A minibinder against a mycobacterial helix-turn-helix protein

The target is a protein from Mycobacteriales that contains a cro/C1-type helix-turn-helix domain.

Target sequence: MADFAARLNKLFETVHPPGRKPHTNAEVAAALTASGHPISKPYLSQLRSGQRTNPSDETVAALAKFFKVKPDYFFNDIYAAKIDHDLELLAQLQGYGLRRLSSRAFDLSEESQNLLTSMAEKLRASEGLPEIPPDGTE

Starting binder, 89 residues: SSSANIEALLAIVEIMAALEDGEEPVEEAEELLEKYKDAMSPELREALSSAISKFREAEDSGASDEEKKEIIESSFHEALLIQNKVMNQ

Co-folded model of the target and the binder:
Amino acid sequence: MADFAARLNKLFETVHPPGRKPHTNAEVAAALTASGHPISKPYLSQLRSGQRTNPSDETVAALAKFFKVKPDYFFNDIYAAKIDHDLELLAQLQGYGLRRLSSRAFDLSEESQNLLTSMAEKLRASEGLPEIPPDGTE
Amino acid sequence: SSSANIEALLAIVEIMAALEDGEEPVEEAEELLEKYKDAMSPELREALSSAISKFREAEDSGASDEEKKEIIESSFHEALLIQNKVMNQ
């Protein structure tokens, strides 16, 4: 049960637009409230600190929907381990891609850079992992 | 298998980065080829092994930095096309 806070914090740390800071509690609370599931910033903070360990099924589902994972992520160790592993691999791949795009040490063609980006996004979609939102999801 | 496709893309990027910026480019690239061997199709492994060999030959023959960069870019693009075919079943 302490695992819920750890799993929720993992999503905050890893699921956000590339090159952007992780989502804040205020942003997530606002997004859930806008989608029809009111949640306060203090309550979300309590979930993340482990002070609250029994969120309702509706709250779990709303959080899972925001981060675009199945609710099983919070409670199924096999599924969560798979998701964490794939998120780590994709973050590494995108980190290398971002470094290459911002670096001038190696003159990759725009065609090759676009192909790599497209392939990485295709893999993310095919696994049902969180999509990288376009700009402006703040 | 989706993890294998991700690791194959990582292998391509890391091997080419090692050839470009490695302290021991060929040795580092060969270590990476072994590290990711189980994630790569035989065709991709052959293409990356060939890229490392071309780079070694260029170094041994005193090729310019520009010639070595051309080997890296063309090998990177070829490897991506091969892996893209794998991913498209």
């Amino acid at each position: 049960m302490a695992d819920f806070a750890a799993r929720l914090n993992k999503l905050f740390e890893t699921v956000h637009p590339p090159g952007r800071k992780p989502h804040t509690n205020a942003e997530v609370a606002a997004a859930l409230t806008a989608s029809g599931h009111p949640i306060s910033k203090p309550y979300l903070s309590q979930l993340r600190s482990g002070q609250r360990t029994n969120p309702s099924d509706e709250t779990v589902a709303a959080l899972a929907k925001f981060f675009k994972v199945k609710p099983d992520y919070f409670f199924n160790d096999i599924y969560a381990a798979k998701i964490d592993h794939d998120l780590e691999l994709l973050a590494q791949l995108q980190g290398y891609g971002l470094r290459r795009l911002s670096s001038r040490a190696f003159d990759l063609s725009e065609e090759s850079q676009n192909l790599l980006t497209s392939m990485a996004e295709k893999l993310r979609a095919s696994e049902g992992l969180p999509e990288i939102p376009p700009d402006g999801t703040e | 298998s989706s993890s294998a496709n991700i690791e194959a893309l990582l292998a391509i990027v890391e091997i080419m980065a090692a050839l470009e910026d490695g302290e021991e480019p060929v040795e580092e690239a060969e270590e990476l080829l072994e590290k990711y061997k189980d994630a790569m199709s035989p065709e991709l492994r052959e293409a990356l092994s060939s890229a490392i060999s071309k780079f070694r030959e260029a170094e041994d023959s005193g090729a310019s930095d520009e010639e070595k960069k051309e080997i890296i870019e063309s090998s990177f693009h070829e490897a991506l096309l091969i892996q893209n075919k794998v991913m498209n079943q």

The site comprises two helical stretches of the target and the loop between them. One stretch presents Leu89, Leu90, Leu93 and Tyr96, the other Leu115, Leu116, Met119 and Leu123, and the loop includes Phe106. The binder meets this surface with its helices 1 and 4.

Structures and outcomes alike are computed, with each effect drawn from a comparison of predicted interfaces rather than from measurement. Each mutant is made from the best design so far, called the reference, and is compared with it. All replacements are in the binder.

1. E14K leaves the modelled interface about as good as before. In helix 1, Glu14 packs against the target's Tyr96 and forms a hydrogen bond with it, whereas lysine finds no steady partner. The original contact appears dispensable, and the starting design remains the reference.

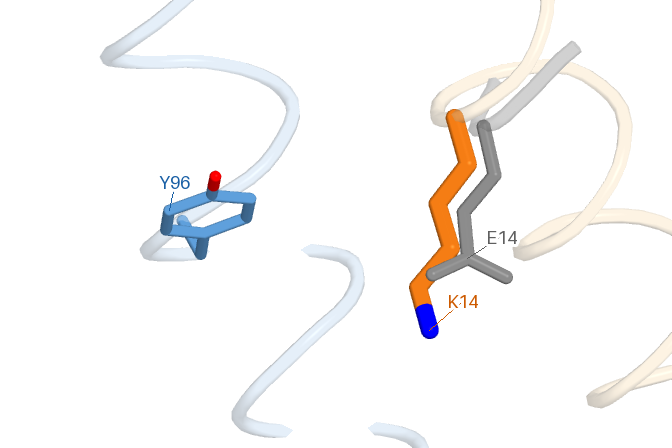
E14K beside target Tyr96, with the old side chain in gray, the new one in orange and target residues in blue, as in all the close-ups. Dashes in these pictures mark polar contacts in a single prediction; the discussion ignores those that don't recur across predictions.

2. A17R makes no appreciable difference to the calculation. Ala17, in helix 1, only grazes the target's Arg100, while the longer arginine reaches its Tyr96. Elsewhere, binder Ser2 loses its hydrogen bond to target Glu127. The added reach brings no net benefit, and alanine stays.

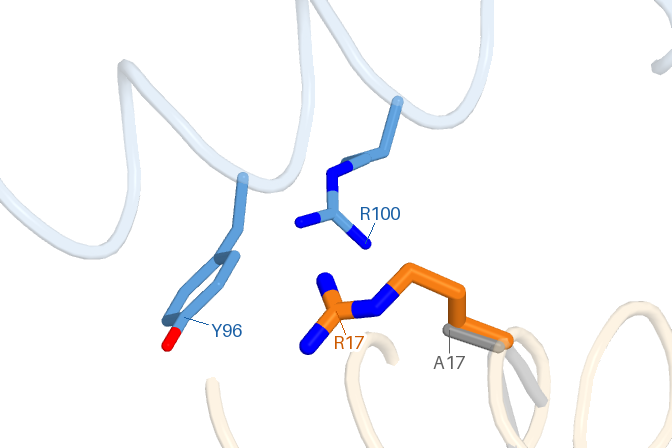
A17R with target Tyr96 and Arg100.

3. E20M is predicted to stabilize the complex. Glu20, in helix 1, lies against Phe106 of the target loop, and methionine keeps this contact while adding Leu101. Binder Val13 also trades target Tyr96 for Gly97 and Leu101. An uncharged residue probably suits these nonpolar surroundings better than a carboxylate, which is costly to strip of water. This mutant becomes the reference.

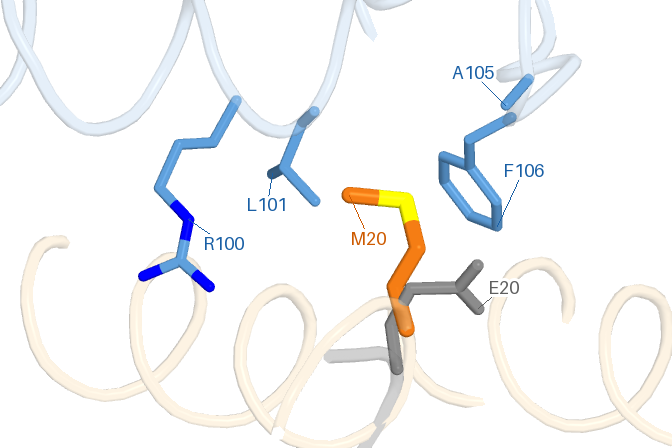
E20M with target Arg100, Leu101, Ala105 and Phe106.

4. With I6L/V13M/M20G, all in helix 1, the modelled interface improves. Leu6 retains isoleucine's contacts with target Asp86, Leu89 and Leu90 and extends to Leu93 and Leu123. Met13 merely brushes the target's Leu101, where valine was well packed. Gly20 gives up methionine's packing but forms a backbone hydrogen bond to target Ser103. The replacements are carried forward together, and their separate contributions cannot be distinguished.

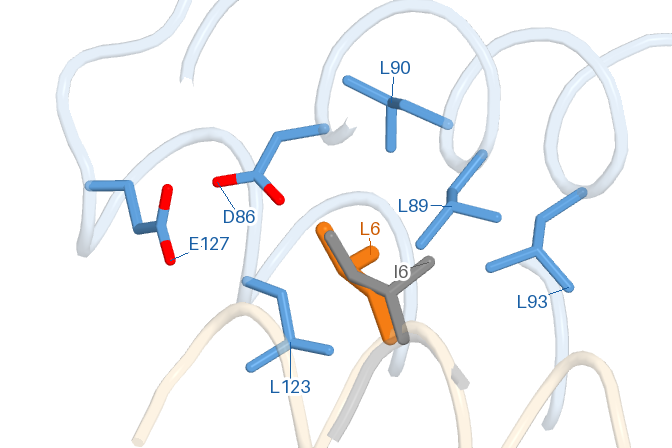
I6L with target Asp86, Leu89, Leu90, Leu93, Leu123 and Glu127.

5. N84M is disfavored by the calculation. Asn84, in helix 4, rests on the target's Met119, and methionine touches Leu115 as well. Binder Lys69 loses contact with target Arg104, but helix 1 gains packing, so the contacts offer no clear explanation. Asparagine is retained.

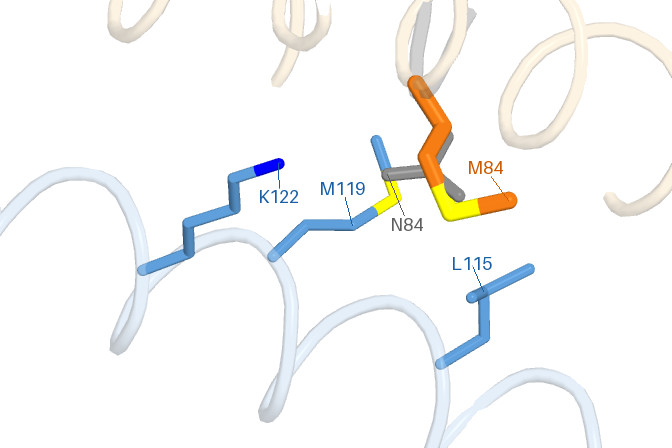
N84M with target Leu115, Met119 and Lys122.

6. The L10V mutant is expected to be a stronger binder. At this position in helix 1, valine keeps leucine's contacts with target Leu89 and Leu93 and gives up Gln92. Nearby, binder Glu7 settles against target Leu89, and binder Met13 against Leu93 and Gly97. A shorter side chain that is still hydrophobic may let the helix sit more snugly. The reference now includes Val10.

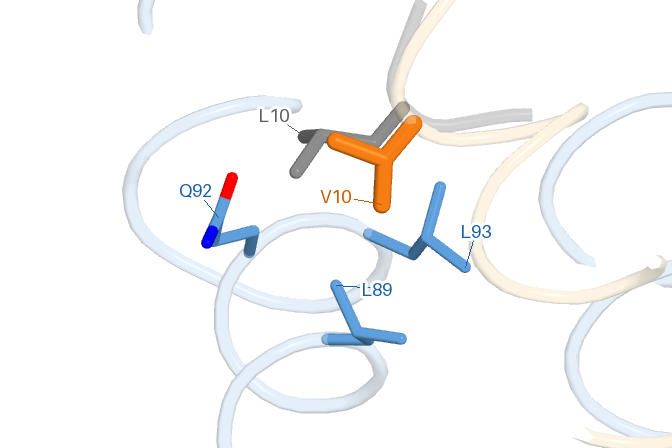
L10V with target Leu89, Gln92 and Leu93.

7. F76T is favored by the calculation. Phe76 projects from helix 4 onto the target's Leu101, Leu108, Ser112 and Leu116, of which threonine touches only Leu108. Binder Met13 meanwhile moves from target Leu93 and Gly97 to Tyr96 and Leu116. The ring may have been crowding a space that the methionine can use, which would explain a gain despite the lost packing. Thr76 is adopted.

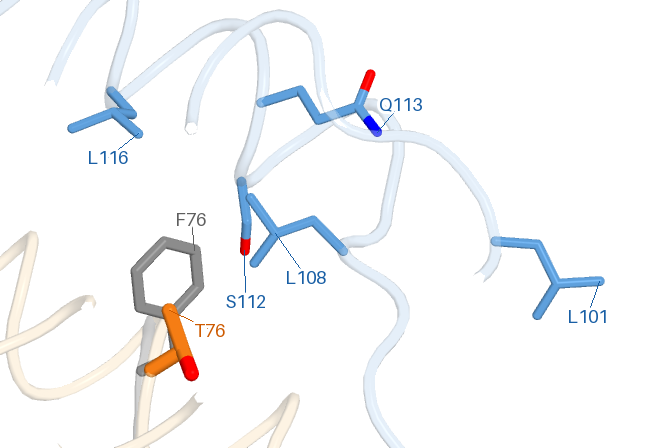
F76T with target Leu101, Leu108, Ser112, Gln113 and Leu116.

8. M16F is essentially neutral in the model. Met16, in helix 1, makes only slight contact with the target's Phe106, whereas phenylalanine packs against it. Pairing the aromatic rings yields no clear advantage, and the reference is unchanged.

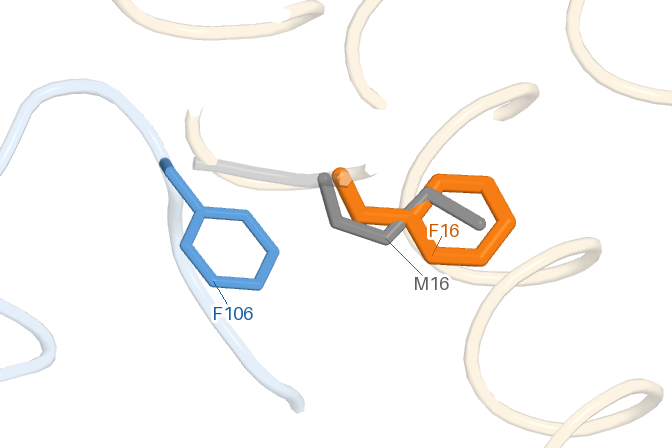
M16F beside target Phe106.

9. After S3T, predicted binding is much the same. Serine and threonine both offer a hydroxyl from the start of helix 1 to the target's Asp86. The hydrogen bond survives and the extra methyl group seems immaterial, so Ser3 remains.

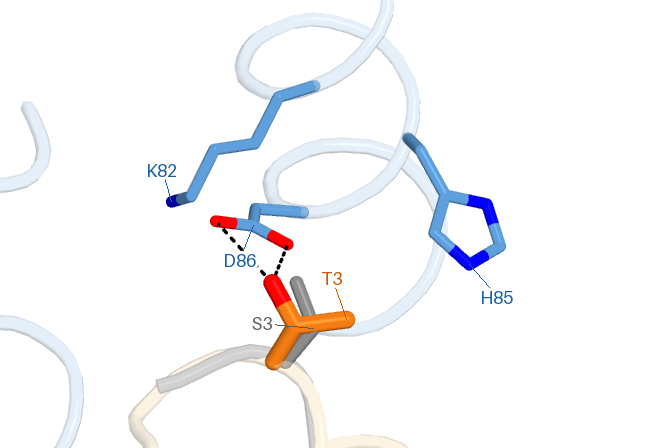
S3T with target Lys82, His85 and Asp86.

10. L80V is predicted to destabilize the complex severely. From helix 4, Leu80 spans the target's Ser112, Leu115, Leu116 and Met119. Valine no longer reaches Ser112 or Leu116, and binder Glu73 loses its hydrogen bonds to target Ser109. This patch seems to require the length of leucine as well as its hydrophobicity, and leucine is kept.

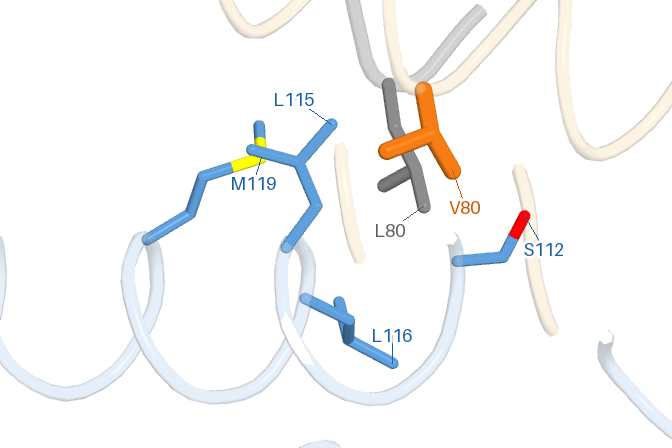
L80V with target Ser112, Leu115, Leu116 and Met119.

11. I72N improves the modelled interface. Like isoleucine, asparagine at this helix 4 position packs against the target's Phe106, but it also forms a hydrogen bond to the backbone of Ala105. Binder Asp21, Asp65 and Lys69 gain contacts with target Ser103, Arg104 and Phe106, respectively. The amide plausibly helps seat the loop by satisfying an exposed backbone group. This mutant is the new reference.

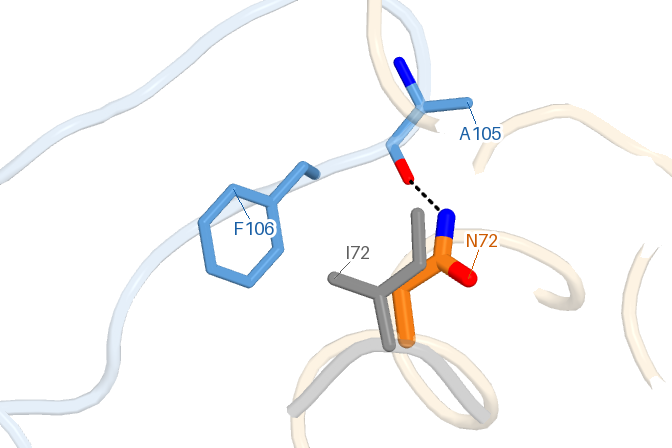
I72N with target Ala105 and Phe106.

12. The L6N mutant is expected to be a far weaker binder. Of the target contacts made by Leu6 in helix 1, asparagine keeps Leu123 but loses Asp86, Leu89 and Leu90. The binder shifts its pose, with Asn6 hydrogen-bonded to the backbone of target Gly97, and the bonds from binder Ser3 and Glu7 to target Asp86 and His85 break. A polar amide is probably a poor anchor among leucines. The replacement is discarded.

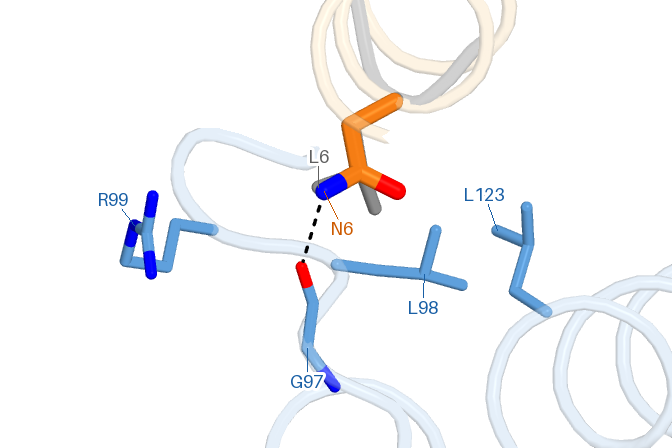
L6N, with the old binder laid onto the new pose, and target Gly97, Leu98, Arg99 and Leu123.

13. With N5S/E73I/L81Y, the modelled interface deteriorates. Ser5, in helix 1, preserves asparagine's contact with target Leu123. In helix 4, Ile73 touches target Asp107 but cannot reproduce glutamate's hydrogen bonds to Ser109 and Ser112, and Tyr81 only skims target Leu115, on which leucine rested. Either loss could matter, but neither is tested alone. None of these replacements is retained.

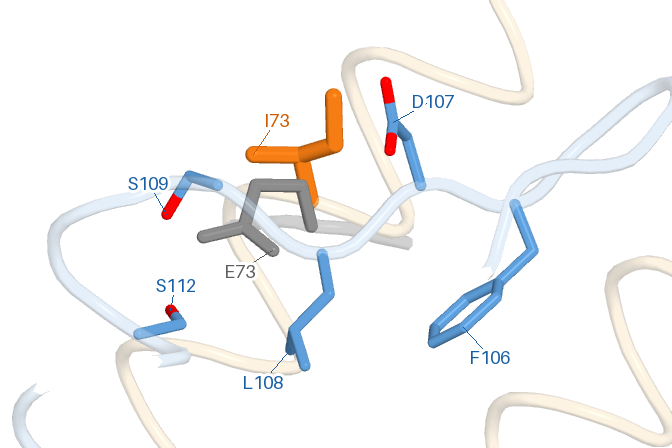
E73I with target Phe106, Asp107, Leu108, Ser109 and Ser112.

14. The calculation disfavors A17K. Alanine lies just within reach of the target's Leu101, and lysine makes similarly marginal contact with its Tyr96. Binder Asn72 also slips off target Phe106. Since arginine here was neutral in an earlier reference, positive charge alone is an unconvincing explanation, and the cause remains unclear. Ala17 stays.

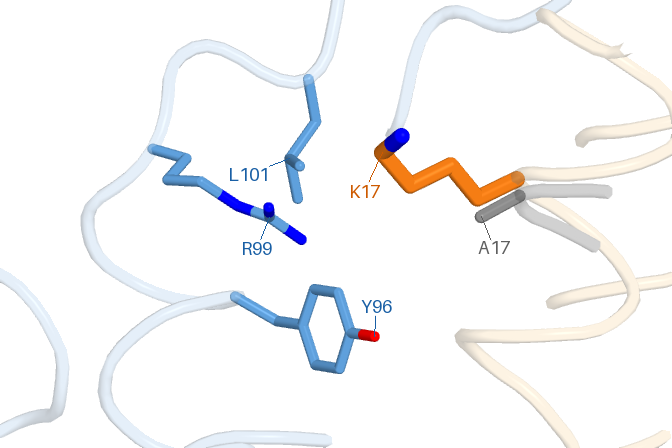
A17K with target Tyr96, Arg99 and Leu101.

15. K69Y is predicted to weaken binding. Lys69, in helix 4, lies along the target's Ala105 and Phe106, while tyrosine packs on Asp107 and bonds to its backbone. Binder Gly20 and Asn72 both lose their hydrogen bonds to target Ala105. The bulky ring appears to disturb the fit of the loop more than the new contacts can offset, and lysine is kept.

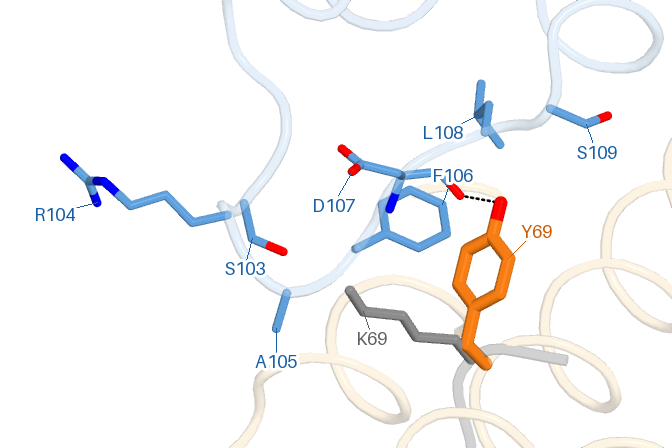
K69Y with the target loop from Ser103 to Ser109.

16. V10N makes the modelled interface deteriorate sharply. Asparagine still touches the target's Leu89 and Leu93 and even adds a hydrogen bond to the backbone of Leu89. Farther away, binder Gly20 loses its bond to target Ala105, and binder Asn72 its packing on Phe106. The new bond probably cannot repay the cost of placing an amide against leucines, so Val10 remains.

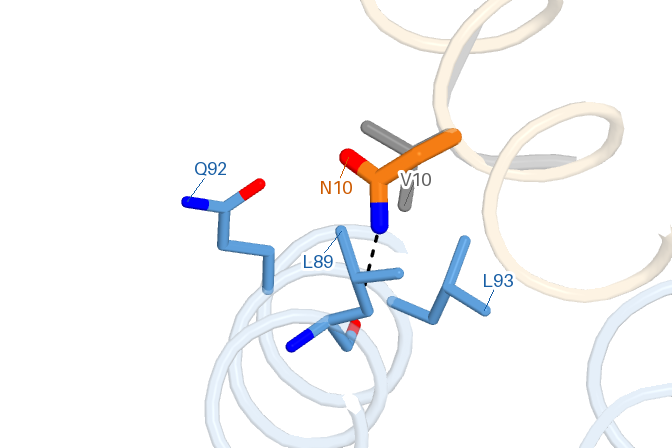
V10N with target Leu89, Gln92 and Leu93.

17. L6Q is strongly disfavored by the calculation. Glutamine holds on to the target's Leu123 but loses leucine's contacts with Asp86, Leu89 and Leu90, and binder Glu7 no longer bonds to target His85. The longer amide fares poorly just as asparagine did, which suggests that polarity is the difficulty. Leu6 is retained.

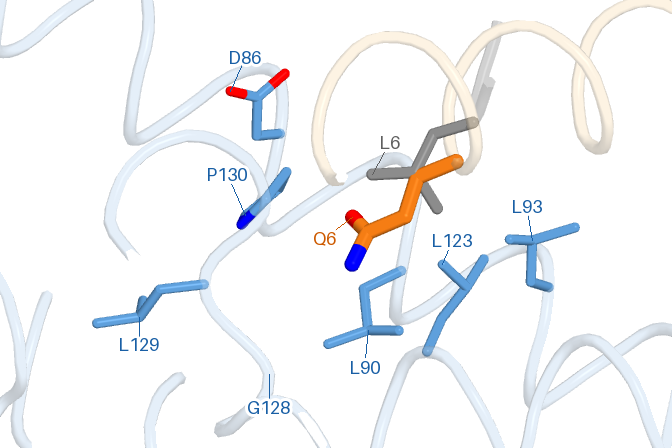
L6Q with target Asp86, Leu90, Leu93, Leu123, Gly128, Leu129 and Pro130.

The best design is mutant 11, which carries I6L/L10V/V13M/E20G/I72N/F76T relative to the start. Its interface is modelled with confidence, and it is predicted to be a far stronger binder than the starting design.

Final sequence: SSSANLEALVAIMEIMAALGDGEEPVEEAEELLEKYKDAMSPELREALSSAISKFREAEDSGASDEEKKEINESSTHEALLIQNKVMNQ

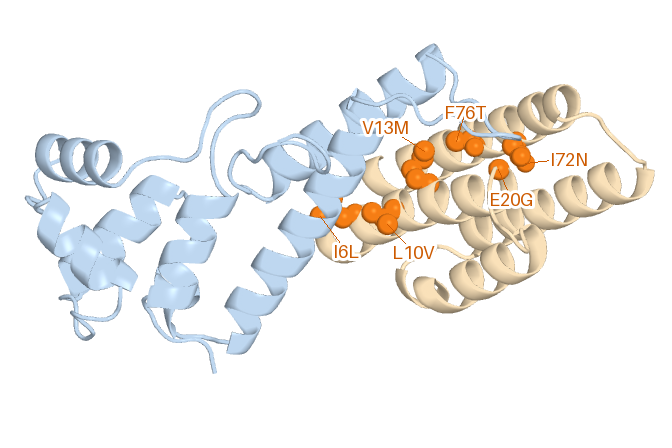
The final complex, with the target in pale blue, the binder in pale orange and the side chains that differ from the start as orange spheres.

For this target, the predictions favor hydrophobic side chains of well-matched size against the helices. Binder positions 6, 10 and 80 appear to carry this part of the interface: leucine at 6 against target Leu89, Leu90 and Leu123, the compact valine at 10 against Leu89 and Leu93, and leucine at 80 against Leu115, Leu116 and Met119. Amides at 6 or 10 and shortening to valine at 80 bring the largest predicted losses. At 76, threonine is preferred to phenylalanine, with the binder's Met13 packing nearby.

Along the target loop, the predictions favor backbone hydrogen bonds, made by the binder's Asn72 and Gly20, although glycine was tested only alongside other replacements. Glu73, which bonds to target Ser109 and Ser112, is likewise worth keeping on the evidence of a combined mutant. Tyrosine at 69, methionine at 84 and lysine at 17 are best avoided, while the replacements tried at 3, 14 and 16 are tolerated without predicted gain.